Side-chain replacements in a minibinder against a bacterial superoxide dismutase

The target was a bacterial superoxide dismutase with this sequence: MDIERLKVLAGVSNTQQQTYKSLERELAERRLERMKNVMREDKPEKVTLEKLPYDLDALEPVLSKENVDYHYNTLSAGYVNRYNNQEGDPKFNYGGAKLHNLFWQQLKPSKQTSELDGPIAQTIKANFGDIDGLTEALIEQAKTIQGSGWVYMTATGTIKTTPNQSWQPDVMMPIDMWEHSFTDYIPDADAKSKYIKGVVSLINWDAINRRIEV

The starting design was a 94-residue minibinder: MTKEERLEKNLIEYLKEKLGDEKVNLDPEFIRPFALPGKLTSTIAETENEEVIEFAIEEIEKLGEELELTYEDEVNKDAAIWTLKRVKEKLAKR

Co-folded model of the target and the binder:
């Protein structure tokens, strides 16, 4: 066992003493550096459209097959393709590609369950009490978005928004607040609330924990 | 005048009020008439009136054809139209 391994074992208690804020900053810095490297003008790298881990109808009744098909195969694929072909605004297309990959990969089929446990469960309990408290915080912040954008949770439980397709390095659990995302609920008076509640019920908490455990 | 009638009559004036007169005109230096696509789409859909929604779709398509849109604006326009068509379909099934 080398020195670095001994530090990790001893650091279990030290890591427990460290705040998630320190880990959050480190992850955000790595994500920013990755974005800068991908978007280098002299040697740009391609992004990928990550394959859906479920069938197009697997999110019903929360999201219709028609919505998922358009949103993934047309819009999400479009951001990736435009970025890779150097068409349009590279920041807009990069952000759209990354946010949508995170969005789709964090969801599970509606008939599957996901236990809320691990580090994200502790964060949710500390900041919101439970999933209902988290959901209400997401709804409140989503209502502040002028135009289209995303509401999201960070690794430390902060709820933020980002406009349009603007990538933020601290995004851990993004919920798409563009109108095409919650079309299934429009024009219900509480469309945004119903949609956010539905999406939260689809969260694969293991996927979120893997993101924050880096 | 009902909310639906106001929206139908004044869609262009509504866009001008939100985006500025010079930005909504047929000026080839068009600047993002869909800068607030979510708000525009929601306002139109909340009328729950198929004729107002269809009028808005047609006007948005006309603006898109008459203006030199950026890729971002084209994406915003197409997504807004798709959403309004889906809402119109849902209202027709009621």
């Amino acid at each position: 066992m080398d020195i670095e391994r001994l530090k990790v074992l001893a650091g279990v208690s030290n890591t427990q003493q460290q705040t998630y804020k320190s880990l959050e900053r480190e992850l955000a810095e790595r994500r920013l550096e990755r974005m800068k490297n991908v978007m280098r003008e002299d040697k740009p790298e391609k992004v990928t459209l990550e394959k859906l881990p479920y069938d197009l109808d697997a999110l019903e009744p929360v999201l219709s097959k028609e919505n998922v098909d358009y949103h993934y195969n047309t819009l999400s694929a479009g951001y990736v393709n435009r970025y890779n072909n150097q068409e349009g605004d590279p920041k807009f297309n990069y952000g759209g590609a990354k946010l949508h990959n995170l969005f789709w990969q964090q969801l599970k089929p509606s008939k599957q369950t996901s236990e809320l446990d691990g580090p994200i469960a502790q964060t949710i309990k500390a900041n919101f009490g439970d999933i209902d408290g988290l959901t209400e915080a997401l709804i409140e912040q989503a209502k502040t978005i002028q135009g289209s954008g995303w509401v999201y949770m960070t690794a430390t439980g902060t709820i933020k928004t980002t406009p349009n397709q603007s990538w933020q390095p601290d995004v851990m659990m993004p919920i798409d607040m563009w109108e095409h995302s919650f079309t299934d609920y429009i024009p219900d008076a509480d469309a945004k609330s119903k949609y956010i509640k539905g999406v939260v019920s689809l969260i694969n908490w293991d996927a979120i924990n893997r993101r924050i455990e880096v | 005048m009902t909310k639906e009638e106001r929206l139908e009559k004044n869609l262009i004036e509504y866009l001008k009020e939100k985006l500025g007169d010079e930005k909504v005109n047929l000026d080839p230096e068009f600047i993002r008439p869909f800068a607030l696509p979510g708000k525009l789409t929601s306002t139109i859909a909340e009328t729950e009136n198929e004729e107002v929604i269809e009028f808005a779709i047609e006007e948005i398509e006309k603006l898109g054809e008459e203006l030199e849109l950026t890729y971002e604006d084209e994406v915003n326009k197409d997504a807004a139209i798709w959403t309004l068509k889906r809402v119109k379909e849902k209202l027709a099934k009621r």

The site on the target combined helical residues, including E66, Y70, L75, F92, E179, H180, T183 and D184, with loop residues such as D89, S148, W178 and I186. The binder's fifth helix supplied most of the starting contacts, from Y71 to K90, and its third helix lay against target S148 and E179. Every structure here was modeled, and every verdict on binding is a prediction rather than a measurement. Each mutant was built on the baseline, meaning the best design up to that point, and compared with it.

The first mutant carried R86K, in the binder's fifth helix. The arginine had rested against target E66 and T183 and formed a salt bridge with target D184. Predicted binding showed a gain over the starting design. The lysine kept the same packing but made its salt bridge with E66 instead. Farther along the helix, binder E72 gained a hydrogen bond to the backbone of target D89 and no longer faced that residue's negative charge so closely. Either adjustment may have helped. R86K was carried forward as the baseline.

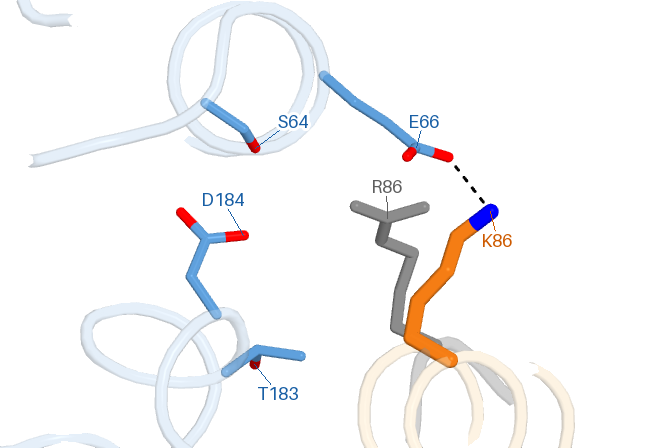
Binder replacement R86K near target E66, T183 and D184, with the old side chain in gray, the new one in orange and target residues in blue. In every panel, a dashed line is a polar contact in that particular model; the text counts only contacts that most of the models share.

The next replacement, G38K, fell in the third helix, where the glycine's backbone hydrogen-bonded to target S148. It appeared from the prediction to be unfavorable to binding. The lysine lay against target S148 and W178, but the hydrogen bond was gone. Glycine lets a backbone approach its partner closely, and a long side chain probably obstructed that approach. The baseline was retained.

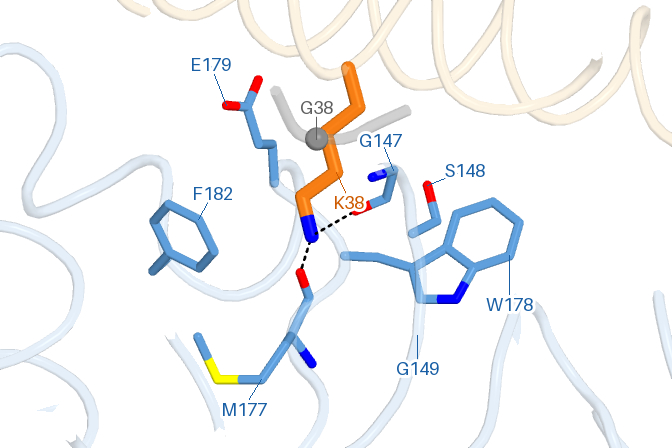
G38K with target G147, S148, W178 and E179.

A45L enlarged a third-helix alanine that had only grazed target I186 and P187. This replacement could be called neutral for predicted binding. The leucine packed against I186, while binder V87 lost touch with target P187, so gains and losses may have canceled. It was not kept.

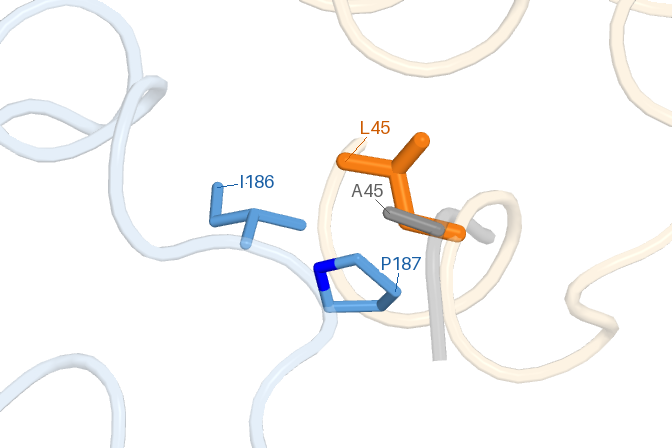
A45L beside target I186 and P187.

One mutant combined L36F, E72L, A79V and K90R. Binder L36, in a loop, had no regular partner. In the fifth helix, E72 touched target G88, D89 and F92, A79 lay against target L75 and H180, and K90 hydrogen-bonded to the backbone of target T183, D184 and I186. With these replacements, the binder was predicted to grip the target far less well. F36 reached target Q146 and G147, and V79 kept the alanine's partners, but L72 retained only F92 and R90 lost the bond to D184. The hydrogen bonds from binder G38 to target S148 and from binder T83 to target T183 also disappeared. This thinning of polar contacts may explain the loss, though no single replacement could be blamed.

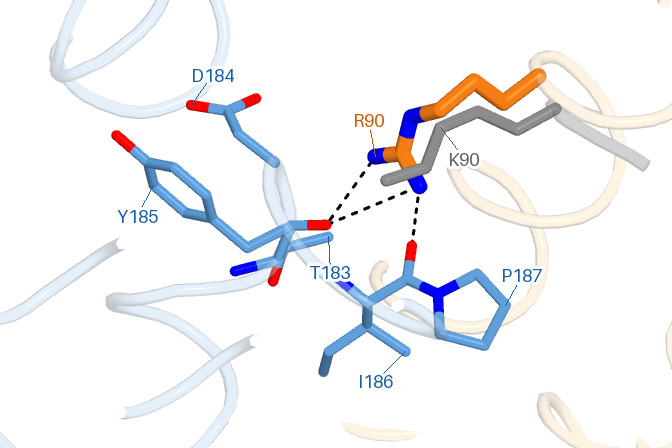
K90R and the target segment from T183 to P187.

L36T, E74K, D78Q and W82F were then made together. Binder L36 and E74 had no lasting contact with the target, D78 brushed target Y70, and W82 packed against target N67, Y70 and T183. When binding was modeled, the result was a large loss relative to the baseline. No reliable bound arrangement emerged, so new contacts could not be read. Shrinking the broad tryptophan ring was a plausible cause, since it was the only well-engaged residue replaced, but it was not tested alone.

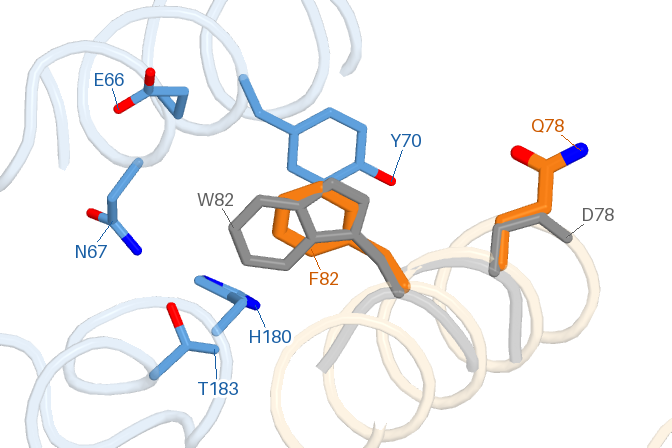
W82F and D78Q with target N67, Y70, H180 and T183.

P33A replaced a binder loop proline that had no steady partner on the target. The change seemed inconsequential for predicted binding. The alanine made no steady contact either, and although contacts shifted around binder E72, the proline's rigidity was apparently dispensable. The baseline stood.

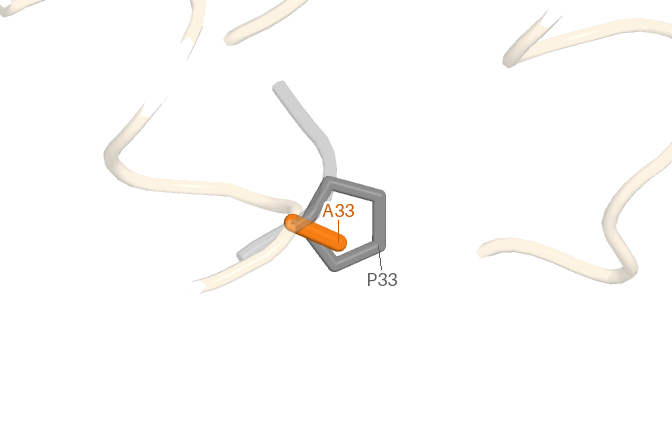
P33A, with no target residue near enough to be drawn.

Another mutant joined A45R, V75Q, D78Y and A79L. The first three binder positions had made only glancing contacts: A45 with target I186 and P187, V75 with target L75 and R82, and D78 with target Y70. Binder A79 sat against target L75 and H180. This combination came out a loser for predicted binding. R45 formed a salt bridge with target E179, Q75 met target F92, Y78 hydrogen-bonded to Y70, and L79 exchanged H180 for target W178. However, binder G38 lost its bond to target S148. The larger side chains may together have nudged the binder out of its close fit.

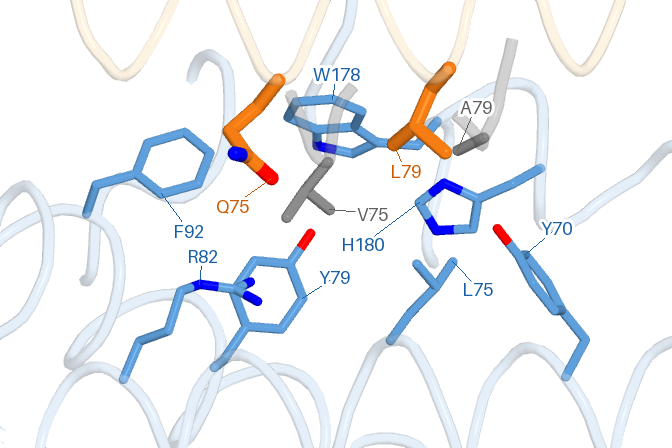
A79L and V75Q among target Y70, L75, F92, W178 and H180.

K39I altered a third-helix lysine that just reached target G147. With it, the binder was expected to grip the target about as well as before. The isoleucine settled against G147, while binder E72 and A79 lost contact with target G88 and L75, respectively. Glycine offers little surface to bury, which may be why the new packing brought no net benefit. The replacement was set aside.

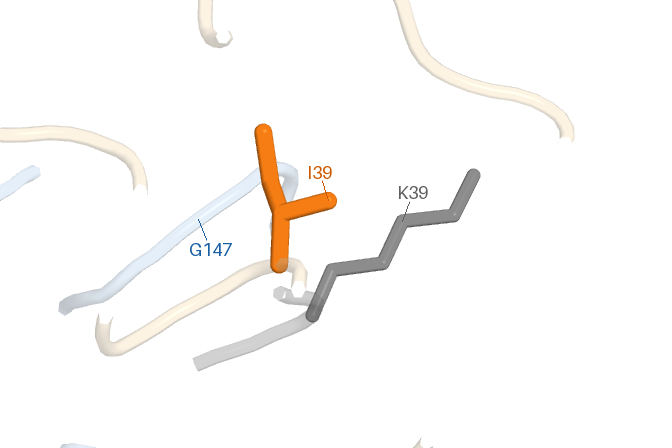
K39I next to target G147.

The next mutant contained F30Y, T41E, E72D and K86R. Binder F30, in the second helix, had rested on target Q146, and T41, in the third, on target E179. E72 had bonded to the backbone of target D89, and K86 had paired with target E66. The computed result was parity with the baseline. Y30 added a hydrogen bond to Q146, D72 added one to target N93, and R86 returned to target D184. Against this, E41 and D72 placed negative charges near E179 and D89. New bonds may have offset both the repulsion and the return to arginine. The baseline did not change.

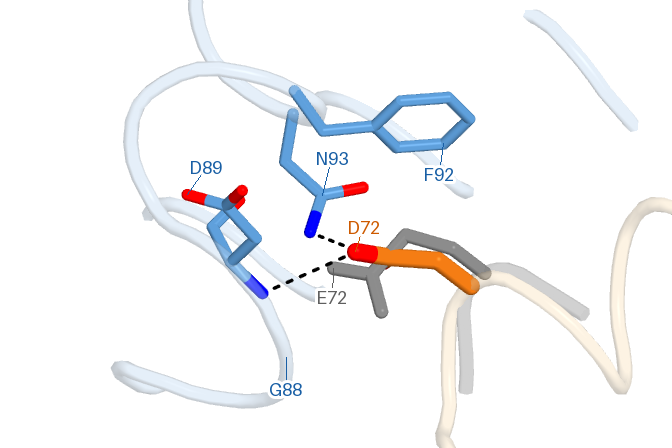
E72D with target G88, D89, F92 and N93.

K86N replaced the binder lysine that packed against target E66 and T183 and formed a salt bridge with E66. It appeared strongly unfavorable to predicted binding. The short, neutral asparagine touched only T183. Lysine and arginine had each reached an acidic partner from here, so this position probably needed both length and positive charge. Lysine stayed.

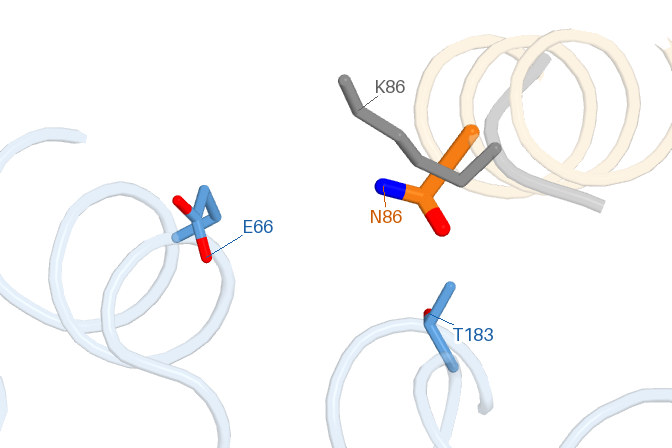
K86N near target E66 and T183.

E72Q removed the charge from the binder glutamate that touched target G88, D89 and F92 and bonded to the D89 backbone. It could be called neutral for modeled binding. The glutamine kept only the F92 contact, suggesting that the charge and the backbone bond contributed little on balance. It was not adopted.

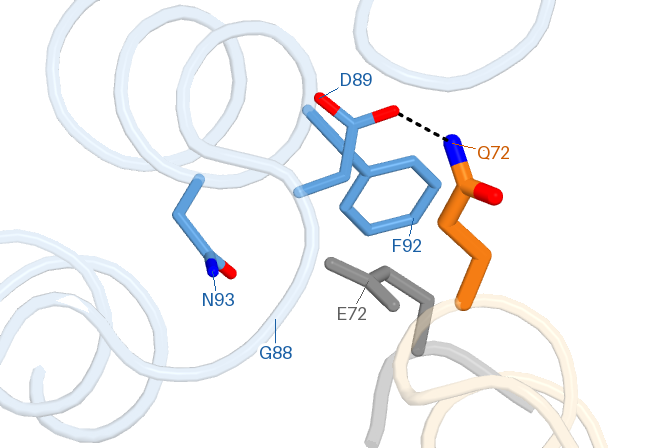
E72Q beside target G88, D89, F92 and N93.

E46S, E72K, A79P and K90L made up another mutant. Binder E46, in the third helix, skimmed target P187. E72 lay by target D89 and F92, A79 by target L75 and H180, and K90 bonded to the target backbone at T183, D184 and I186. With this set, the predicted grip on the target was far worse, and the complex could not be modeled with confidence. Leucine cannot donate lysine's side-chain hydrogen bonds, which made K90L a suspect, but the four effects could not be separated.

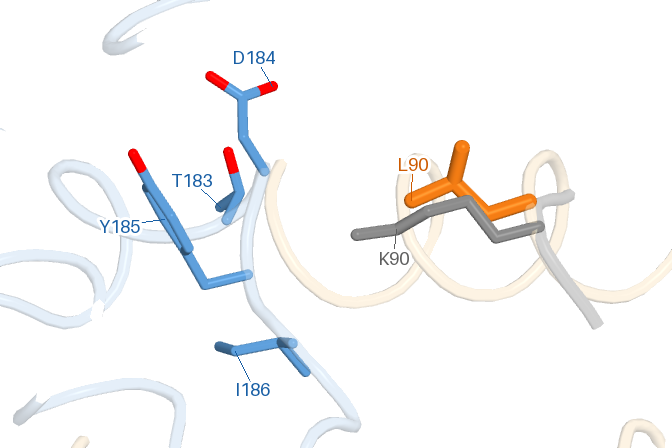
K90L and target T183, D184, Y185 and I186.

P37Y, A45I, T83M and R94Y were also tried together. The binder loop residues P37 and R94 lightly touched the target, the former at G147 and S148 and the latter at P187. A45 grazed target I186 and P187, while T83, in the fifth helix, packed against and hydrogen-bonded to target T183. Predicted binding showed a large loss against the baseline, with no dependable placement of the binder. Methionine lacks threonine's hydroxyl group, and the bulkier side chains may have crowded the interface, but neither explanation was isolated.

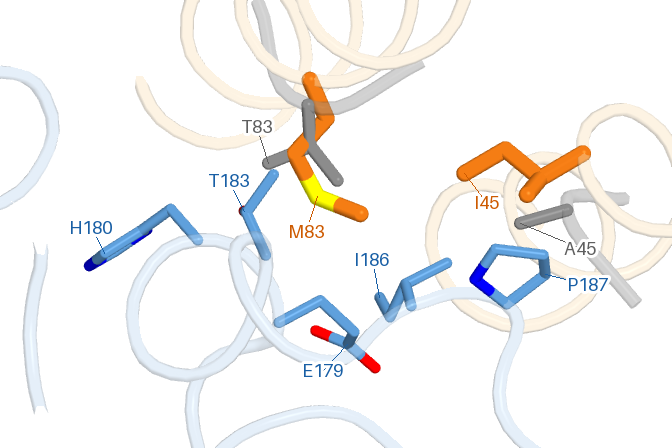
T83M and A45I with target E179, H180, T183, I186 and P187.

A79P was next made alone, replacing the binder alanine against target L75 and H180. It seemed favorable to predicted binding. The proline kept both partners, while binder Y71 gained a hydrogen bond to target R82 and contacts with target D89 and F92. Similar Y71 changes had appeared in the losing mutant containing A79L, so the contacts did not fully explain the gain. Proline usually strains a helix, but its compact ring may have suited this spot. The earlier loss with A79P evidently depended on the accompanying replacements. This mutant, carrying R86K and A79P, became the baseline.

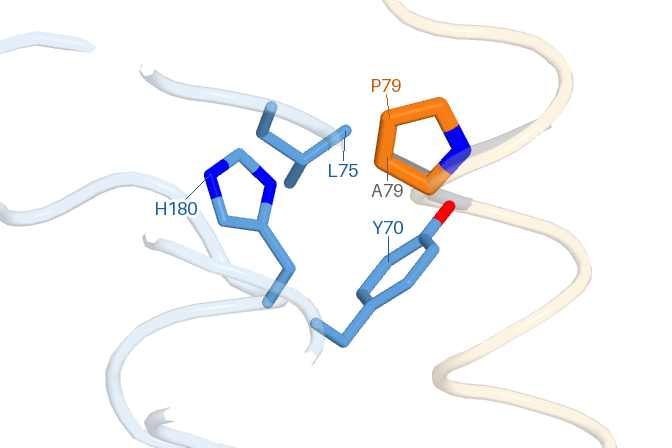
A79P among target Y70, L75 and H180.

A further mutant added T41V, S42I, V52I and N76R. In the binder's third helix, T41 packed against target E179 and S42 just touched it. V52, in the fourth helix, had no steady target contact, and N76, in the fifth, lay against target W178. The set came out a winner for predicted binding. V41 kept its contact, I42 packed against E179 and target F182, and I52 remained unengaged. R76 stayed on W178 and added a hydrogen bond to target N164. Extra nonpolar packing and arginine's longer reach could both have helped, though neither was tested separately. All four replacements were kept.

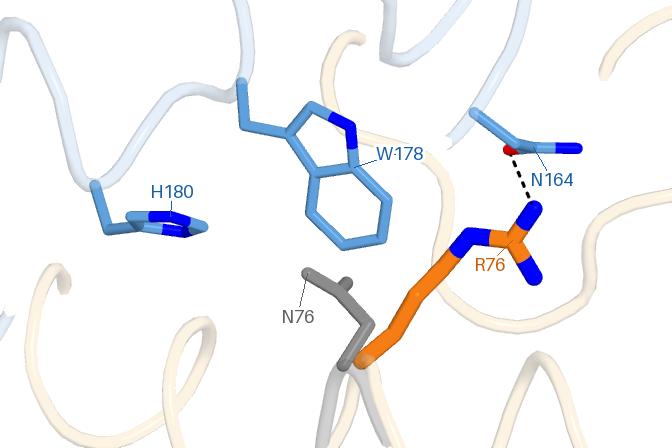
N76R with target N164, W178 and H180.

That mutant was the best design overall, differing from the start by T41V, S42I, V52I, N76R, A79P and R86K. It was predicted to bind far better than the starting design, with a confidently modeled interface. Its sequence was: MTKEERLEKNLIEYLKEKLGDEKVNLDPEFIRPFALPGKLVITIAETENEEIIEFAIEEIEKLGEELELTYEDEVRKDPAIWTLKKVKEKLAKR

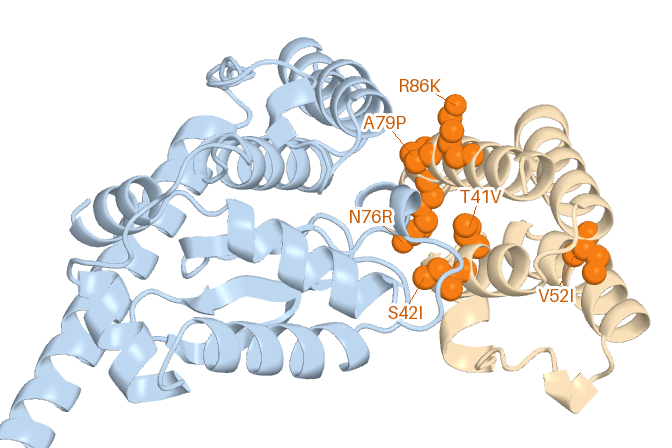
The whole final complex, with the target in pale blue, the binder in pale orange and side chains that differ from the start as orange spheres.

For this target, the predictions favored an interface carried by the binder's fifth helix. The clearest preferences were a long, positive side chain at 86, best supplied by lysine facing target E66, and a compact proline at 79 against target L75 and H180. The best design also retained Y71 near target R82 and F92, W82 across target N67, Y70 and T183, the T83 hydroxyl at target T183, and K90 along the neighboring target backbone. Mutants replacing any of the last three fared far worse, although always with other changes present. Nonpolar residues at binder positions 41 and 42, by target E179 and F182, and arginine at 76, by target N164 and W178, were favored as part of a group.

The predictions argued against a short, neutral residue at binder position 86 and against giving up glycine at 38 for a long side chain. Added nonpolar contact at 39 or 45 brought no net benefit, and position 72 did not need its negative charge.